# A minibinder for UPF0102 protein EPO17_02185

The target is UPF0102 protein EPO17_02185, from the Patescibacteria group.

Target sequence: MKYVSRENKKTLHMKLFTSKTQKLGELGEDIACKFLKKQGFSIIERNYTKKWGEVDIIAKREGKLHFIEVKSVSCEKGWVSVIHKTSGMGDSYRPEDNMHDLKAKRLAKTIETYLLEKNLPEDISWQFDLATVYIEEETKKGKVEMLEDVIL

Starting binder: MNEELLLKLIKLALKKGIFLGVKVGGIITSEIYFGDDEEEKEKGVDELAEEMFESIKDNKELIEQVLEQAKENAIDDEELKEIIKKLKQ

All structures and binding changes here come from a computational model judging predicted interfaces, not from measurement.

## Around the target's Phe35

The first step is p.Phe19Trp/p.Ile28Ser. Binder Phe19, in a loop, touches target Phe35; binder Ile28, in the second strand, touches target Phe35 and Glu148. The predicted complex seems just as tightly bound, so the starting design remains the reference, the best so far. Trp19 spreads over target Ile31, Lys34, Phe35, Lys38 and Val144, while Ser28 keeps only the backbone hydrogen bond to target Met146. A gain could be masking a loss.

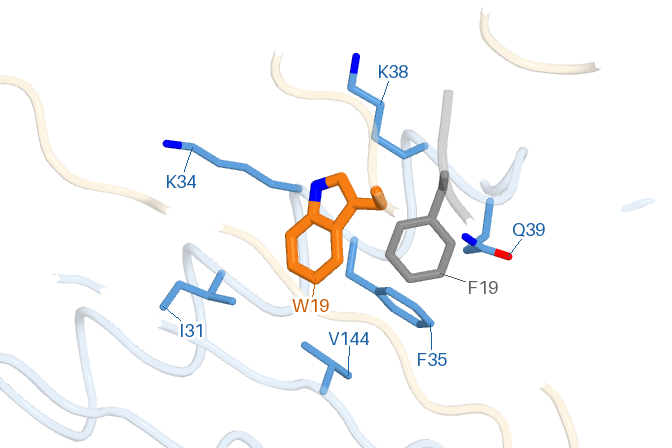
The p.Phe19Trp substitution near target Lys34, Phe35 and Lys38, with the old side chain gray, the new one orange and target residues blue. Dashes in these pictures mark polar contacts in a single prediction; a bond that most other predictions lack is treated as absent in the text.

Next, p.Phe19Trp alone replaces the ring resting on target Phe35. It is expected to leave the complex about as strong, and the reference stands. The indole reaches target Lys34, Phe35, Lys38 and Val144 with no evident benefit, which suggests that Ser28 cost little in the previous step.

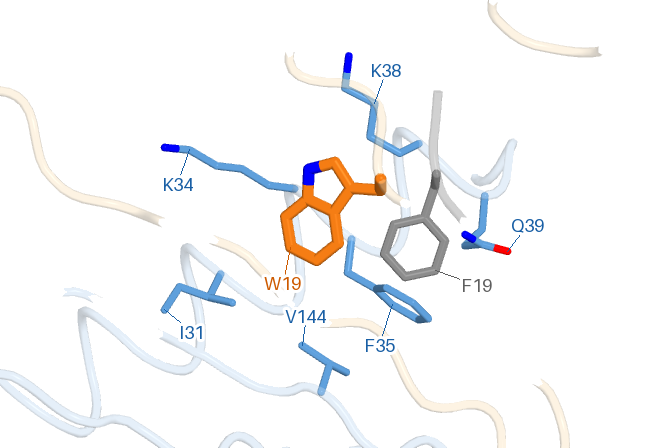
The p.Phe19Trp substitution beside target Lys34, Phe35, Lys38 and Val144.

## The first strand and the target's helices

Binder Val24, in the first strand, has no steady contact with the target. With p.Val24Leu in place, predicted binding stays level, and valine is kept. Leucine reaches target Ser87, but a small polar residue probably offers it little greasy surface to bury.

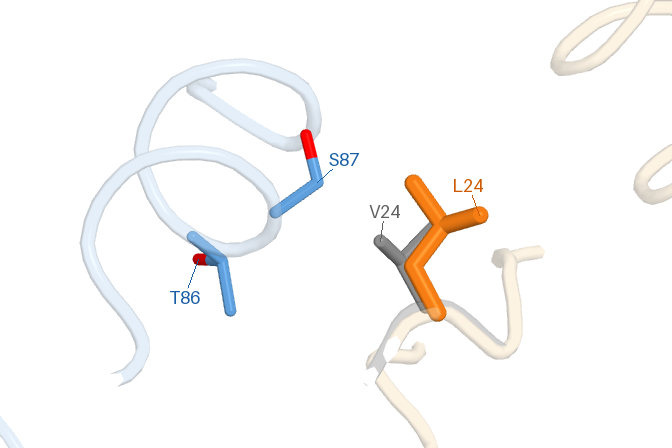
The p.Val24Leu substitution near target Thr86 and Ser87.

In p.Gly21Ile/p.Ser55Phe, binder Gly21 is a loop residue with no steady partner, and Ser55, on the binder's second helix, touches target His84. In terms of predicted binding, the pair is an improvement and becomes the reference. Ile21 meets target Phe35 and Gln39, Phe55 lies against target His84, and binder Ile32 now touches target Ile31. Either new side chain could help by burying more nonpolar surface; this step cannot separate them.

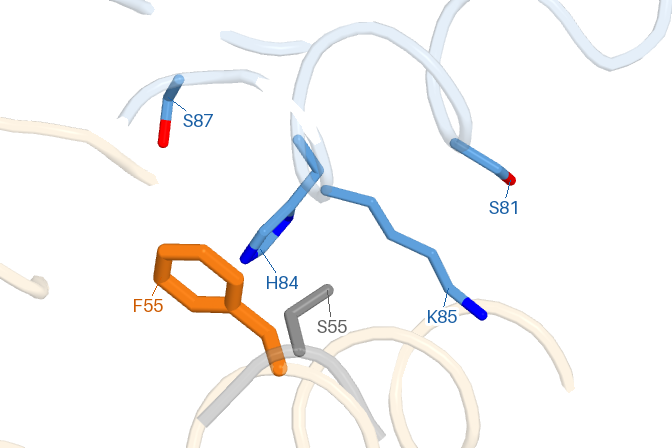
The p.Ser55Phe substitution with target Ser81, His84, Lys85 and Ser87.

Now p.Phe19Trp returns, in a reference where binder Phe19 contacts target Lys34, Phe35 and Lys38. The modelled complex seems more tightly bound, and Trp19 is carried forward. Its partners are the same, although binder Thr29 gains a hydrogen bond to the backbone of target Val144, and binder Glu31 takes over from it against target Lys143. The broader ring may sit better with Ile21 nearby. Whatever the cause, its predicted value depends on the surrounding design.

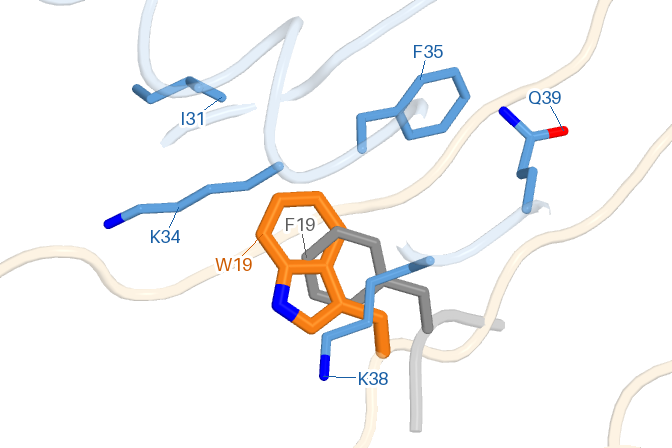
The p.Phe19Trp substitution facing target Ile31, Lys34, Phe35, Lys38 and Gln39.

## The paired strand

The binder's second strand pairs with a target strand through backbone hydrogen bonds. Within it, p.Ile32Val shortens a residue that touches target Ile31 and bonds to target Gly142. This is expected to strengthen the complex, and it enters the reference. Val32 keeps its bond and packing with Gly142 but no longer reaches Ile31. Plausibly the space is tight, and a smaller, still β-branched side chain lets the strands settle together.

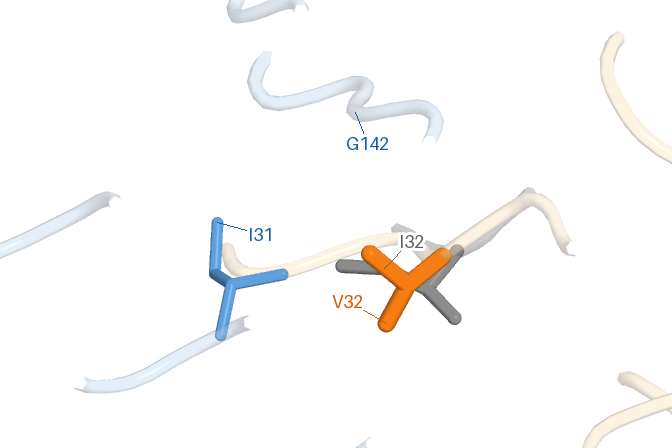
The p.Ile32Val substitution next to target Ile31 and Gly142.

The step p.Trp19Ser/p.Ile28Thr alters binder Trp19, which covers target Lys34, Phe35 and Lys38, and binder Ile28, which touches target Phe35 and Glu148. Predicted binding falls, and neither is kept. Ser19 hydrogen-bonds to Lys38 but leaves Lys34 and Phe35, and Thr28 loses Glu148. Binder Ile21 also leaves Phe35, and the salt bridge from binder Lys23 to Glu148 disappears. Since serine at 28 was tolerated earlier, losing the aromatic ring is the likelier cause, though it is not isolated.

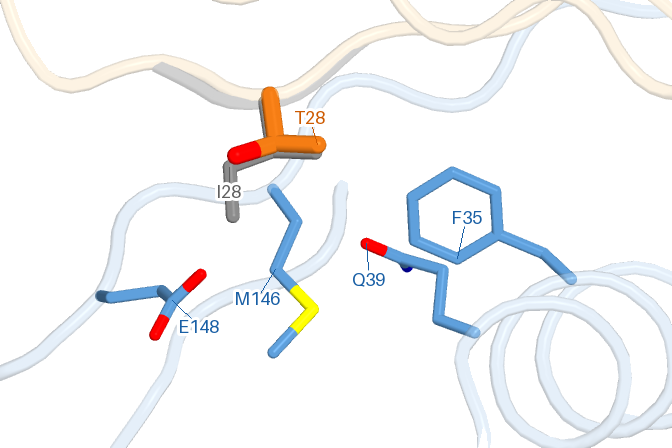
The p.Ile28Thr substitution among target Phe35, Gln39, Met146 and Glu148.

With p.Ile28Val, the binder side chain against target Phe35 and Glu148 loses one carbon. For predicted binding this is neither a gain nor a loss, so Ile28 stays. Valine keeps both contacts and the backbone bond to target Met146, suggesting the extra carbon contributes little.

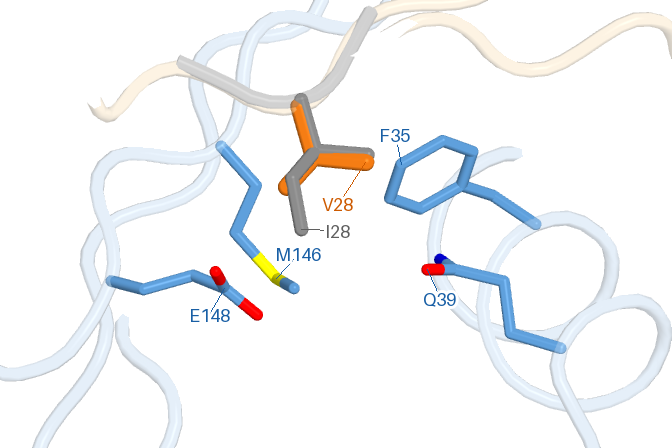
The p.Ile28Val substitution among target Phe35, Gln39, Met146 and Glu148.

## The strand's flanks and the second helix

Two binder loops change in p.Gly17Glu/p.Phe34Ala. Gly17 only grazes target Lys38, whereas Phe34 nestles among target Leu27, Ile31, Ile135, Lys140, Lys141 and Gly142. The predicted complex seems more loosely bound, and the reference is retained. Glu17 finds no steady partner, and Ala34 keeps only the backbone bond to Lys140. Emptying a largely hydrophobic pocket is the natural explanation, but replacing a loop glycine could also cost something.

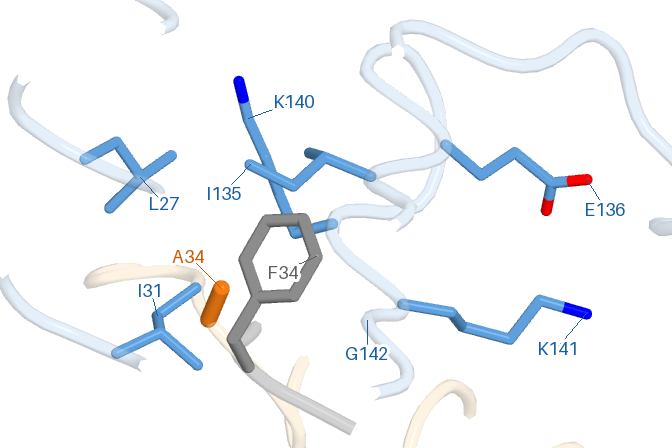
The p.Phe34Ala substitution amid target Leu27, Ile31, Ile135, Lys140, Lys141 and Gly142.

Then comes p.Ser30Ile/p.Phe55Val. Binder Ser30 touches target Phe35 and shares a backbone bond with target Val144, while binder Phe55 rests on target His84. The pair is expected to weaken the complex greatly and is dropped. The model cannot place this binder reliably, so no new contacts can be read. One possibility is that isoleucine is too bulky to fit against Phe35 with the strands paired.

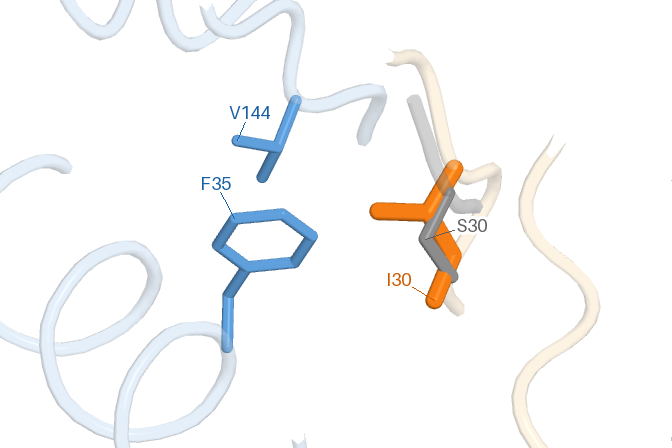
The p.Ser30Ile substitution by target Phe35 and Val144.

Taken alone, p.Phe55Val removes the binder's ring from target His84. Predicted binding holds level, and Phe55 remains. Valine still touches His84, although binder Glu31 loses its hydrogen bond to that histidine, and binder Glu51 its bond to target Ser81. Position 55 apparently needs no aromatic ring, which points to Ile30 as the main problem in the previous step.

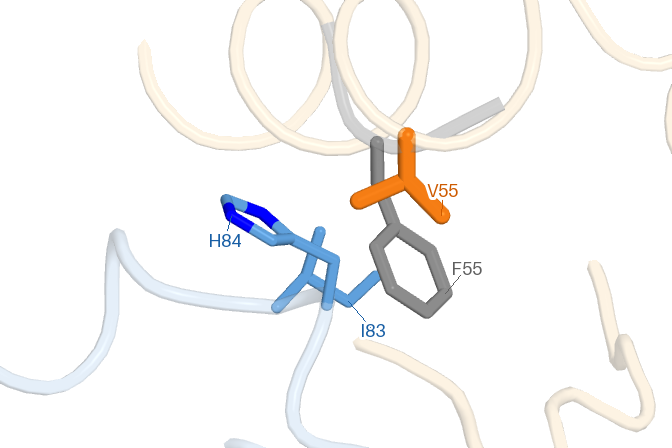
The p.Phe55Val substitution beside target Ile83 and His84.

Back in the paired strand, p.Val32Leu enlarges the binder residue lying against target Gly142. In terms of predicted binding, it is a large setback, and Val32 stays. Leucine keeps the backbone bond and reaches target Ile31, as isoleucine did. Valine thus ranks above both larger residues that make this extra contact, consistent with crowding. Leucine may fare worst because it also lacks the β-branching that suits a strand.

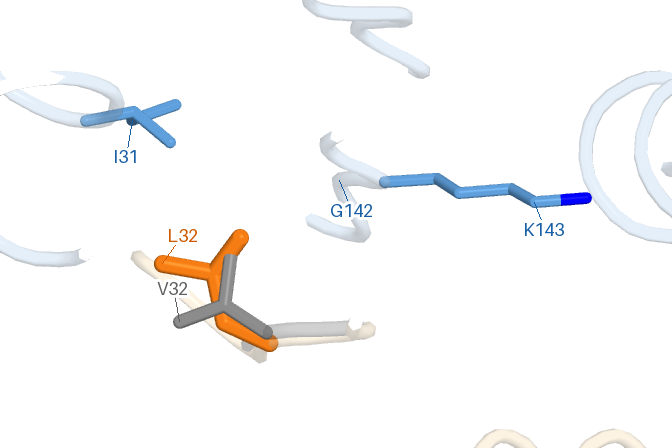
The p.Val32Leu substitution near target Ile31, Gly142 and Lys143.

The step p.Ser30Ala/p.Gly44Ala changes binder Ser30, against target Phe35, and Gly44, which sits in the binder's second helix and only brushes target Lys141. The modelled complex seems more tightly bound, making this the reference. Ala30 keeps the serine's contacts, Ala44 leans on Lys141, and binder Gly26 gains a backbone bond to target Glu148, although binder Glu51 loses its salt bridge to Lys141. Removing a hydroxyl from a nonpolar spot could help, as could alanine's preference for helices; neither substitution is tested alone.

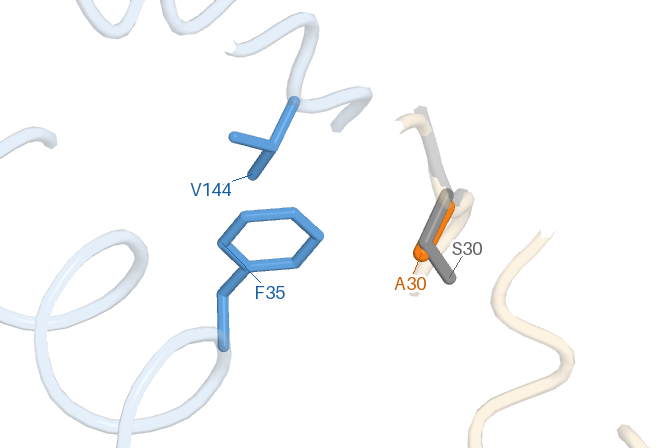
The p.Ser30Ala substitution by target Phe35 and Val144.

## The two ends of the binder's strands

In the first strand, p.Val22Ile alters a binder residue with no steady target contact. It is expected to leave the complex essentially unchanged and is not adopted. Ile22 finds no partner either, which probably explains the indifference, although binder Ile21 slips off target Lys38.

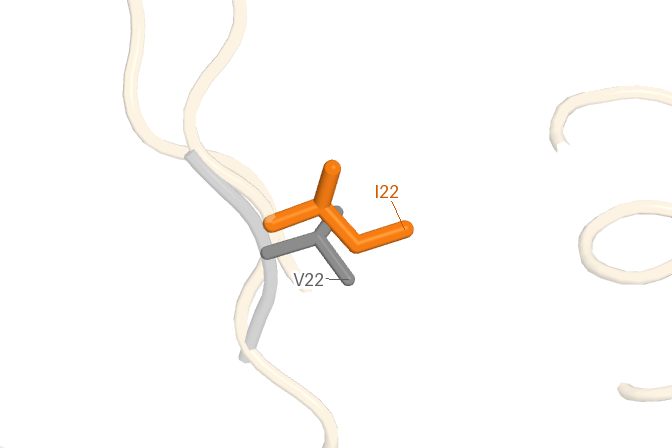
The p.Val22Ile substitution, with no target residue close enough to be drawn.

In p.Glu31Ala/p.Phe34Met, binder Glu31 lies against target Lys143, and binder Phe34 fills the pocket beside target Leu27, Ile31 and Ile135. Predicted binding falls steeply, and the reference is unchanged. No trustworthy bound structure emerges. Flexible methionine may be a poor stand-in for the flat ring, and alanine removes a negative charge beside a lysine, but their shares of the loss are unknown.

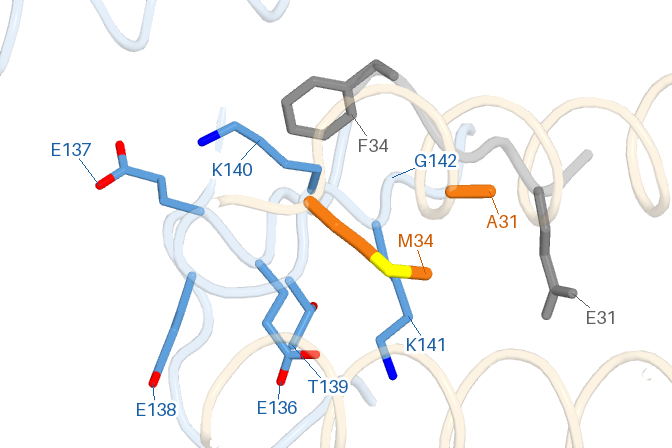
The p.Glu31Ala/p.Phe34Met variant laid onto the earlier design's pose, near target residues Glu136 through Gly142.

## What the target wants

The best design carries p.Phe19Trp/p.Gly21Ile/p.Ser30Ala/p.Ile32Val/p.Gly44Ala/p.Ser55Phe. It is predicted to bind far better than the start, with a confidently modelled interface.

Final binder: MNEELLLKLIKLALKKGIWLIVKVGGIITAEVYFGDDEEEKEKAVDELAEEMFEFIKDNKELIEQVLEQAKENAIDDEELKEIIKKLKQ

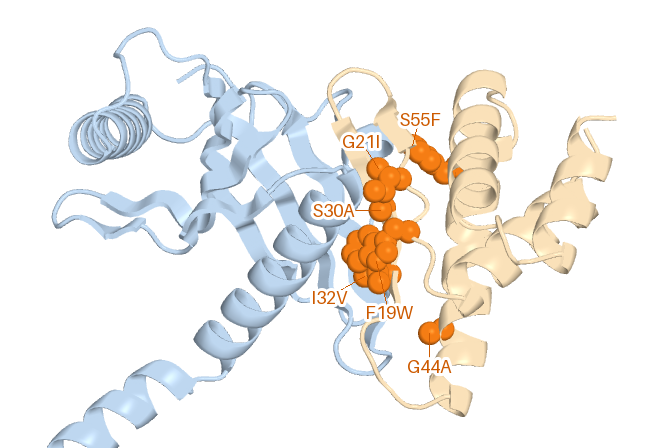
The whole final complex, with the target pale blue, the binder pale orange and side chains that differ from the start as orange spheres.

The predictions favor a binder strand running along target residues 140 to 148, with backbone bonds from binder positions 26, 28, 30, 32 and 34. Side chains in the middle should be compact: alanine or serine at 30, and valine at 32. Leucine at 32 is best avoided, and probably isoleucine at 30.

On either side, they favor larger hydrophobic groups. Binder Trp19 and Ile21 cover the helical patch around target Phe35 and Lys38, and binder Phe34 fills the pocket by target Leu27, Ile31 and Ile135. Every variant that removes the aromatic ring at 19 or 34 fares worse, although each also carries a second substitution.

The best model also has binder Ala44 against target Lys141, and salt bridges from binder Lys23, Glu47 and Glu51 to target Glu148, Lys141 and Lys143, respectively; none of these is tested alone. Binder positions 28 and 55 accept valine, and extra bulk at 22 or 24 brings no predicted gain.